# Mutating a minibinder against Protein pleiotropic regulatory locus 1 like

The target is Protein pleiotropic regulatory locus 1 like, from Pentapetalae.

Target sequence, possibly a single domain: MATLTHHKKSVRALAQHPSENCFASASADNIKKFNLPKGEFLHNMLSQQKTIINAMAVNEEGVMVTGGDNGSLWFWDWKSGHNFQQAQTIVQPGSLDSEAGIYAISYDVTGSRLITCEADKTIKMWKEDEMATPETHPVHFKPPKDIRRF

Starting binder sequence: QPFRMKQIGPETDEPFIRDLIRLIRRLIRRIREAKKDGKLSKKEKRRRIRRLRRRLKRIIKVLRKQIKQYLKRKRQ

Here is the predicted structure of the unmutated complex.
């Protein structure tokens, strides 16, 4: 039995890569990747999502998604660790904003569809946007203010 | 980069079947490209092609099941 103690905060989310023998784990401040079977630390992906991360998933194309307790959905390139999309769920009518949280995430068999389970008692379905381009859906990346936290 | 997600409502069978066919075509193209890639070692080519073929086989199984379900549902 081996115990990995790299995270400094509670670890609530895990995703295994579907075809590579490695996994990622998330705490509120960091996403970390490890190889298998040895469990060697590979690298950090600094989380600027600023929320407890409850759920993660990775598809065959290397798109990782992280679901936040605040309802945020962030999409990352697995290989580079680059965040390329930030989305936010909307609570159903009559629900409080505090009920926005994402608790579970899964890709479907194609990797182009996503299912999110949410605190407002909804299940949402998401699909790859075939019409999206960098020109129509630009990513606004903000560098970390305090890079020493890497 | 172009892999962006949008929220959707319930789908009928036809869009999913179409997406499965598109994925199969893409996987076949990737296998063909991996065979021709002069930058990959022989070991890397074999590993990559094996992985792509395994995924292709799985997706074909899903497609066959979906078509069968689609045809059954239309008869009702």
């Amino acid at each position: 039995m081996a115990t990995l103690t790299h995270h400094k905060k509670s670890v609530r989310a895990l995703a295994q890569h579907p075809s590579e023998n490695c996994f990622a784990s998330a705490s509120a401040d960091n996403i970390k990747k490890f190889n298998l079977p040895k469990g060697e630390f590979l690298h950090n992906m600094l989380s600027q999502q600023k929320t407890i991360i409850n759920a993660m998933a990775v598809n065959e194309e290397g798109v990782m998604v992280t679901g936040g307790d605040n309802g945020s959905l962030w999409f990352w390139d697995w290989k580079s660790g680059h965040n390329f999309q930030q989305a936010q769920t909307i609570v159903q009518p009559g629900s409080l904003d505090s009920e926005a949280g994402i608790y579970a995430i899964s890709y479907d068999v194609t990797g182009s569809r996503l299912i999110t389970c949410e605190a407002d008692k909804t299940i949402k379905m998401w699909k790859e946007d075939e019409m999206a381009t960098p020109e129509t859906h630009p990513v606004h990346f903000k560098p970390p203010k305090d890079i020493r936290r890497f | 980069q172009p892999f962006r997600m949008k929220q959707i409502g319930p789908e009928t069978d036809e869009p999913f079947i179409r997406d499965l066919i598109r994925l199969i075509r893409r996987l076949i193209r990737r296998i063909r490209e991996a065979k021709k890639d002069g930058k990959l070692s022989k070991k890397e080519k074999r590993r990559r092609i094996r992985r792509l073929r395994r995924r292709l086989k799985r997706i074909i199984k899903v497609l066959r099941k979906q078509i069968k379900q689609y045809l059954k549902r239309k008869r009702q």

However plausible they seem, the structures and binding effects described here are computed predictions, not measurements.

## 1. E11I+F16L

E11I+F16L is predicted to impair binding. In the parent sequence, binder loop residue Glu11 forms salt bridges with the target's Arg113 and Lys127, while Phe16, in the binder's first helix, rests against target Thr110 and Arg113. The variant cannot be placed reliably on the target. Isoleucine cannot pair with positive charges, a plausible cause, though Leu16 may also contribute. Neither mutation is kept.

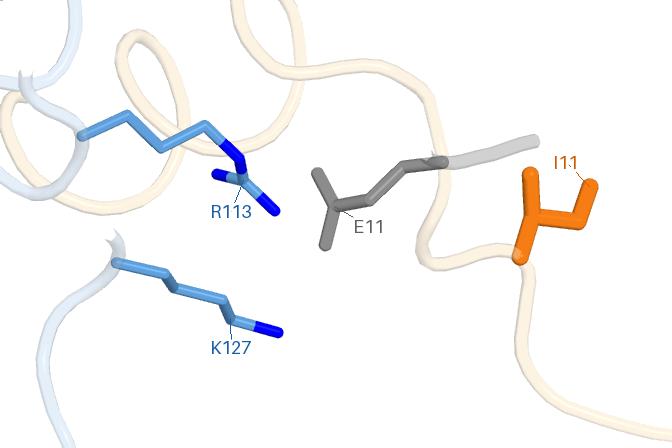
E11I overlaid on the parent pose near target Arg113 and Lys127, with the old side chain gray, the new one orange and target residues blue. Dashes in these pictures mark polar contacts in a single prediction; the text follows the consensus of the predictions, so the two can differ.

## 2. F3R+D19R

F3R+D19R is expected to disfavor complex formation and is dropped. Binder loop residue Phe3 lies against target Val63, Ser112 and Glu128, and Asp19 in the first helix pairs with target Arg113 and Lys127. No dependable complex emerges for the variant. Arg19 could repel those basic partners, but its effect cannot be separated from that of Arg3.

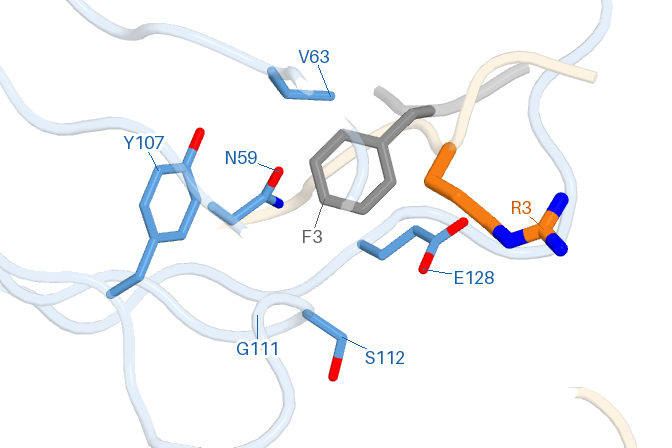
F3R overlaid on the parent pose, near target Val63, Tyr107, Ser112 and Glu128.

## 3. P15T

The P15T variant's predicted affinity increases, making it the parent sequence. In the first helix, proline only grazes target Arg113, and threonine only grazes Arg113 and Lys127. The benefit may be indirect, since binder Glu11 now packs against target Lys127, and binder Ile59 against target Thr110.

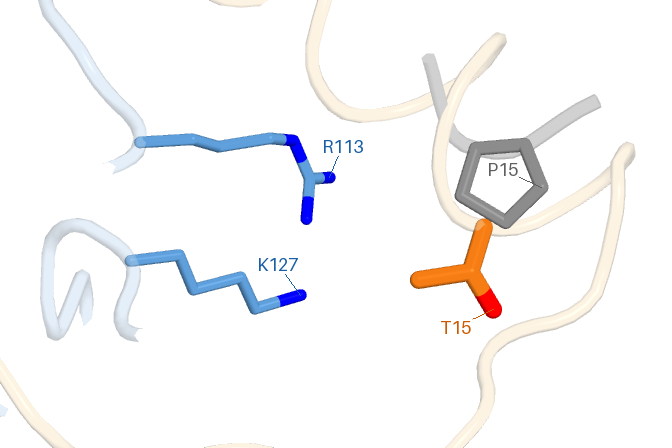
P15T beside target Arg113 and Lys127.

## 4. R4L+M5E

R4L+M5E is predicted to impair binding severely and is discarded. Binder loop residue Arg4 hydrogen-bonds to the backbone of target Phe84, Asp129 and His137. Met5, on the binder's strand, nestles among target residues including Phe75, Trp126 and Glu128. The variant has no trustworthy pose. Burying a carboxylate among aromatic rings and beside another glutamate could be costly, although Leu4 may share responsibility.

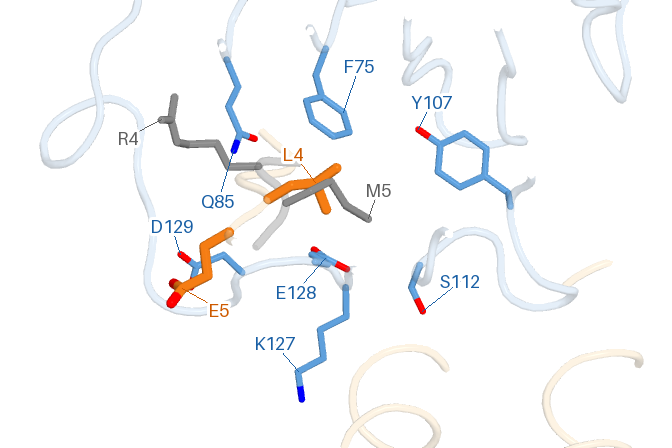
R4L+M5E overlaid on the parent pose, near target Phe75, Gln85, Glu128 and Asp129.

## 5. Q7V

As modelled, Q7V disfavors complex formation, so Gln7 stays. Either residue at this strand position contacts target Lys124 and Trp126, leaving no obvious local explanation. Elsewhere, binder Glu11 loses its salt bridge and packing with target Lys127, which may account for the decline.

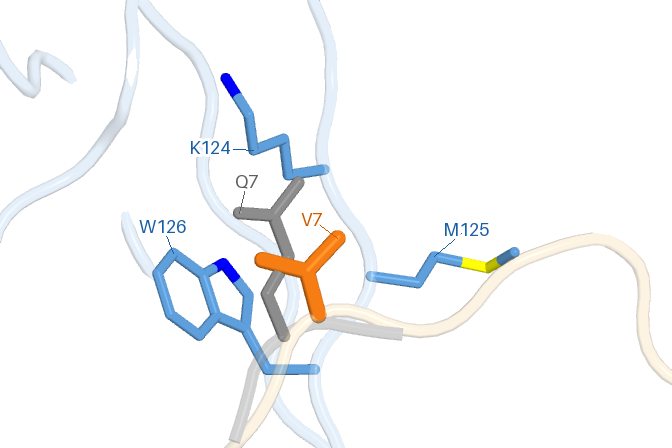
Q7V beside target Lys124, Met125 and Trp126.

## 6. R26Q+V62A

Predicted affinity decreases with R26Q+V62A, and the parent sequence stands. Arg26 in the first helix forms a salt bridge with target Glu128, and Val62 in the second touches target Val109. The variant's placement is uncertain, so the lost charge and the smaller hydrophobic side chain both remain possible causes.

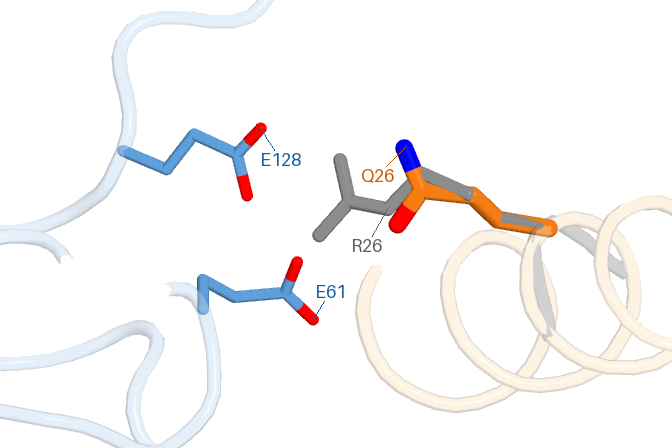
R26Q overlaid on the parent pose, near target Glu61 and Glu128.

## 7. F3P

F3P is predicted to improve binding and is carried forward. Phenylalanine contacts target Glu61, Val63 and Glu128, whereas proline keeps only Glu128 and neighboring binder Pro2 takes up Val63. Proline restricts backbone motion, so it may hold this loop in a suitable shape despite touching less of the target.

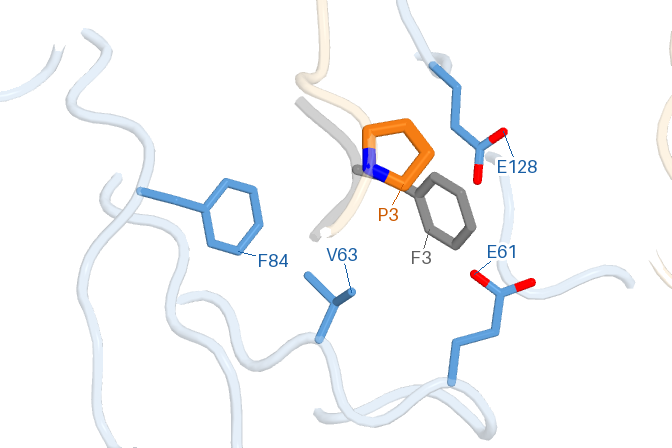
F3P among target Glu61, Val63, Phe84 and Glu128.

## 8. M5W

M5W is expected to favor complex formation and joins the parent sequence. Tryptophan retains methionine's contacts with target Phe75, Arg113, Trp126, Lys127 and Glu128, and the backbone hydrogen bond to Gln85. It also reaches target Val63, Tyr107, Ser112 and Leu114. The broad indole ring appears to fill this partly aromatic pocket more completely. Binder Val62 loses contact with target Val109, suggesting that this contact is dispensable.

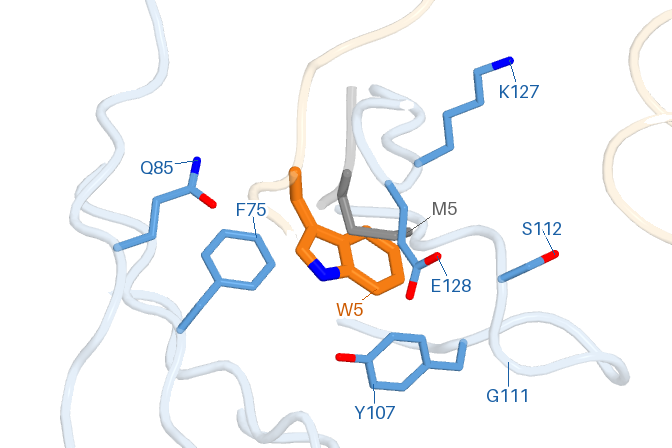
M5W among target Phe75, Gln85, Tyr107, Ser112 and Glu128.

## 9. P3H+Q7E

The P3H+Q7E variant's predicted affinity is roughly maintained, and the pair is not adopted. Histidine touches target Glu128 as proline does, and glutamate preserves glutamine's packing against target Lys124 and Trp126. The added negative charge forms no salt bridge with that lysine.

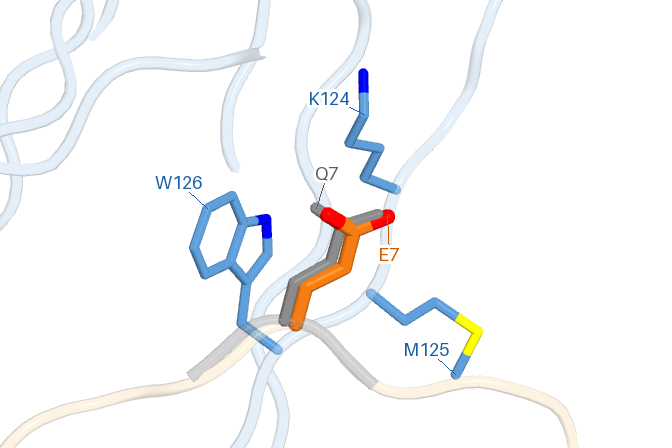
Q7E beside target Lys124, Met125 and Trp126.

## 10. R4K+F16Q

R4K+F16Q is predicted to improve binding, and both mutations are kept. Like arginine, binder Lys4 contacts target Gln85 and bonds to target Asp129 through the main chain, a link that needs no particular side chain. Binder Gln16 largely gives up phenylalanine's contact with target Arg113. Elsewhere, binder Ile67 gains target Phe141, while binder Leu20 loses target Thr110. These exchanges do not clearly explain the gain or single out either mutation.

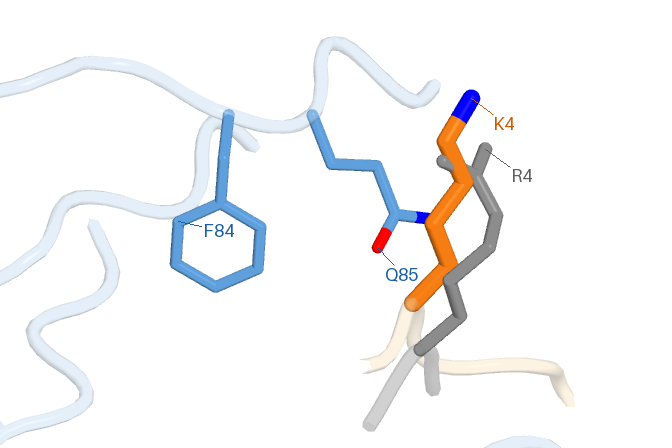
R4K beside target Phe84 and Gln85.

## 11. E11R+R26Y

As modelled, E11R+R26Y strongly disfavors complex formation, and it is set aside. In the parent sequence, Glu11 pairs with target Arg113 and Lys127, and Arg26 with target Glu128. The variant yields no credible bound arrangement. Reversing one charge and removing the other plausibly disrupts both sites at once.

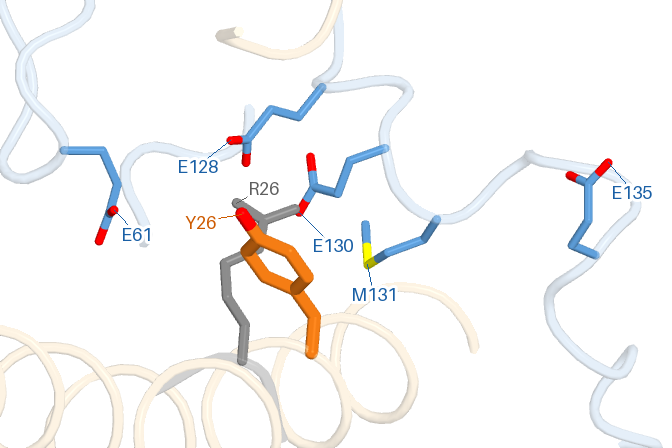
R26Y near target Glu61, Glu128, Glu130, Met131 and Glu135.

## 12. R30K

Computed affinity is about the same with R30K, so Arg30 remains. This first-helix arginine forms a salt bridge with target Glu61, which the shorter lysine scarcely reaches. Binder Arg22 also loses contact with target Val139. Neither interaction seems to contribute much.

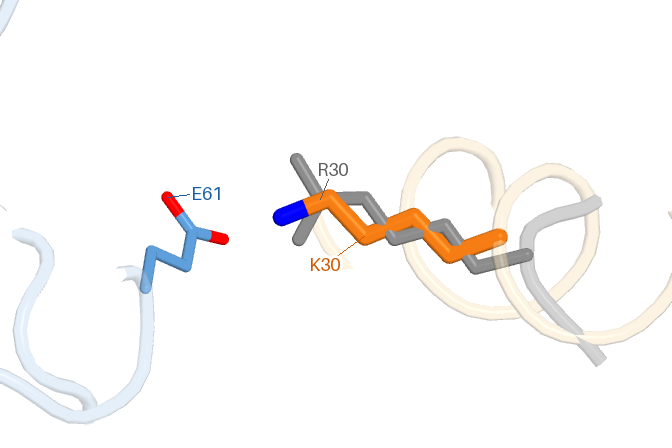
R30K beside target Glu61.

## 13. R55H+Y70M

R55H+Y70M is predicted to improve binding, and both second-helix mutations are retained. Histidine gives up arginine's salt bridge with target Glu61, keeps the contact with Glu60 and the hydrogen bond to Thr110's backbone, and adds packing against Thr110. Binder Tyr70 lies against target Phe141 and Pro143, whereas methionine merely brushes Pro138.

The binder also shifts. Its Lys6 gains a salt bridge with target Asp129, and its first helix trades some contacts with target Val139 and Phe141 for Glu135 and Pro138. The benefit may come from this repositioning, and neither mutation can be credited alone.

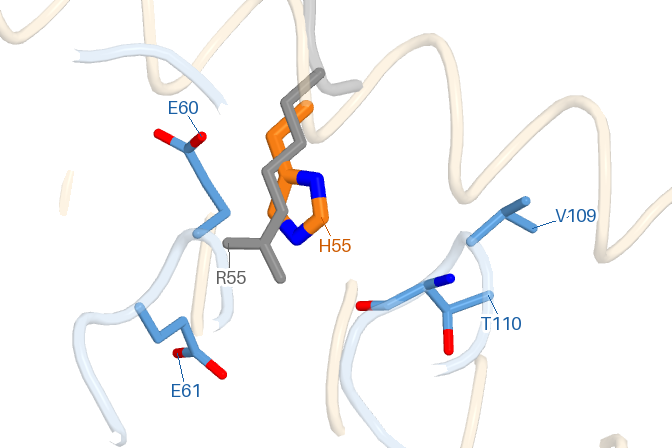
R55H among target Glu60, Glu61, Val109 and Thr110.

## 14. R51Q

R51Q is expected to leave complex formation essentially unaffected and is not kept. Arg51 in the second helix lies against target Ser19 and Glu20, forming a salt bridge with the latter, while glutamine hardly reaches either. That bridge seems to add little, perhaps because water competes for the charges.

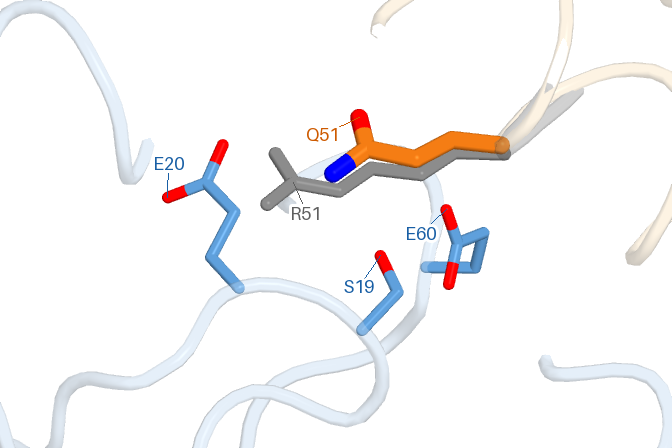
R51Q near target Ser19, Glu20 and Glu60.

## 15. L20W+I60D

The L20W+I60D variant's modelled affinity decreases, and the design is dropped. In the first helix, tryptophan keeps leucine's contact with target Thr110 and adds a hydrogen bond to Ser112. In the second, aspartate loses most of isoleucine's packing against target Pro143 and Pro144. Other binder contacts with target Pro138, Phe141 and Phe150 disappear too. A charge may suit this nonpolar surface poorly, or the bulky tryptophan may displace the helices.

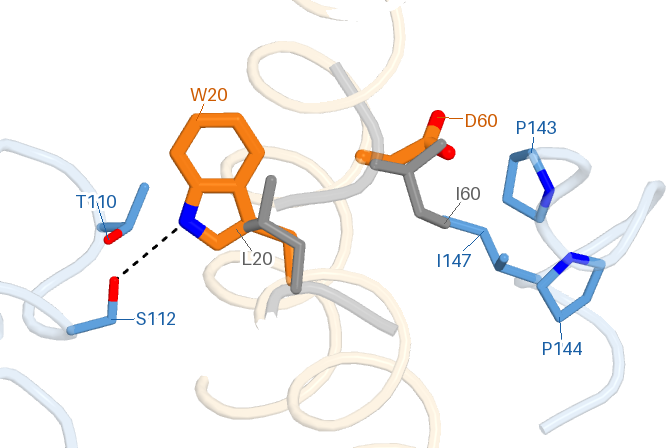
L20W+I60D with target Thr110, Ser112, Pro143, Pro144 and Ile147.

## 16. E11K

E11K is predicted to impair binding, so Glu11 stays. The salt bridges to target Arg113 and Lys127 vanish, and lysine finds no lasting partner. Binder Ile8 and Gln16 gain contacts with target Arg113, but binder His55 loses its hold on target Thr110. This single mutation gives the clearest indication that position 11 needs a negative charge, consistent with designs 1 and 11.

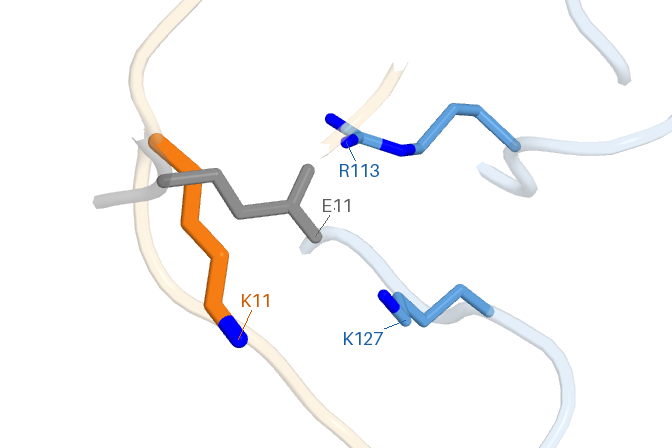
E11K beside target Arg113 and Lys127.

## What the target wants from a binder

The best is design 13, which carries F3P+R4K+M5W+P15T+F16Q+R55H+Y70M. Its interface is modelled with confidence, and it is predicted to bind far better than the starting design.

Final sequence: QPPKWKQIGPETDETQIRDLIRLIRRLIRRIREAKKDGKLSKKEKRRRIRRLRRHLKRIIKVLRKQIKQMLKRKRQ

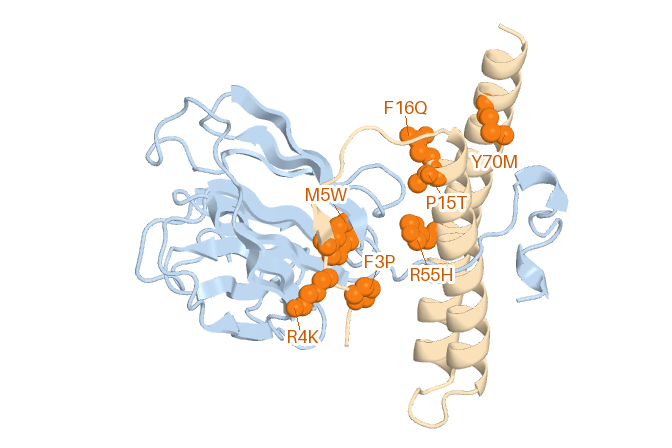
The final complex, with the target pale blue, the binder pale orange and side chains that differ from the start as orange spheres.

The predictions favor a large aromatic side chain at binder position 5, filling the pocket lined by target Val63, Phe75, Tyr107, Leu114 and Trp126. Around it, binder residues 4, 6 and 8 make main-chain hydrogen bonds with target Asp129, Lys127 and Met125. Proline is preferred to phenylalanine at position 3, glutamine to valine at 7, and threonine to proline at 15.

They also favor acidic residues at binder positions 11 and, less certainly, 19, facing target Arg113 and Lys127. Binder Arg26 seems worth keeping opposite target Glu61 and Glu128, though it is only tested in paired mutations. The salt bridges of binder Arg30 and Arg51 appear individually dispensable. Along the helices, nonpolar Ile21, Ile24, Ile28, Ile60 and Leu63 cover target Phe141, Pro143, Pro144 and Phe150, while binder Leu20, His55 and Ile59 surround target Thr110.

The predictions argue against a positive charge at position 11. With the weaker evidence of paired mutations, they also discourage a positive charge at 19 and acidic side chains at the hydrophobic positions 5 and 60.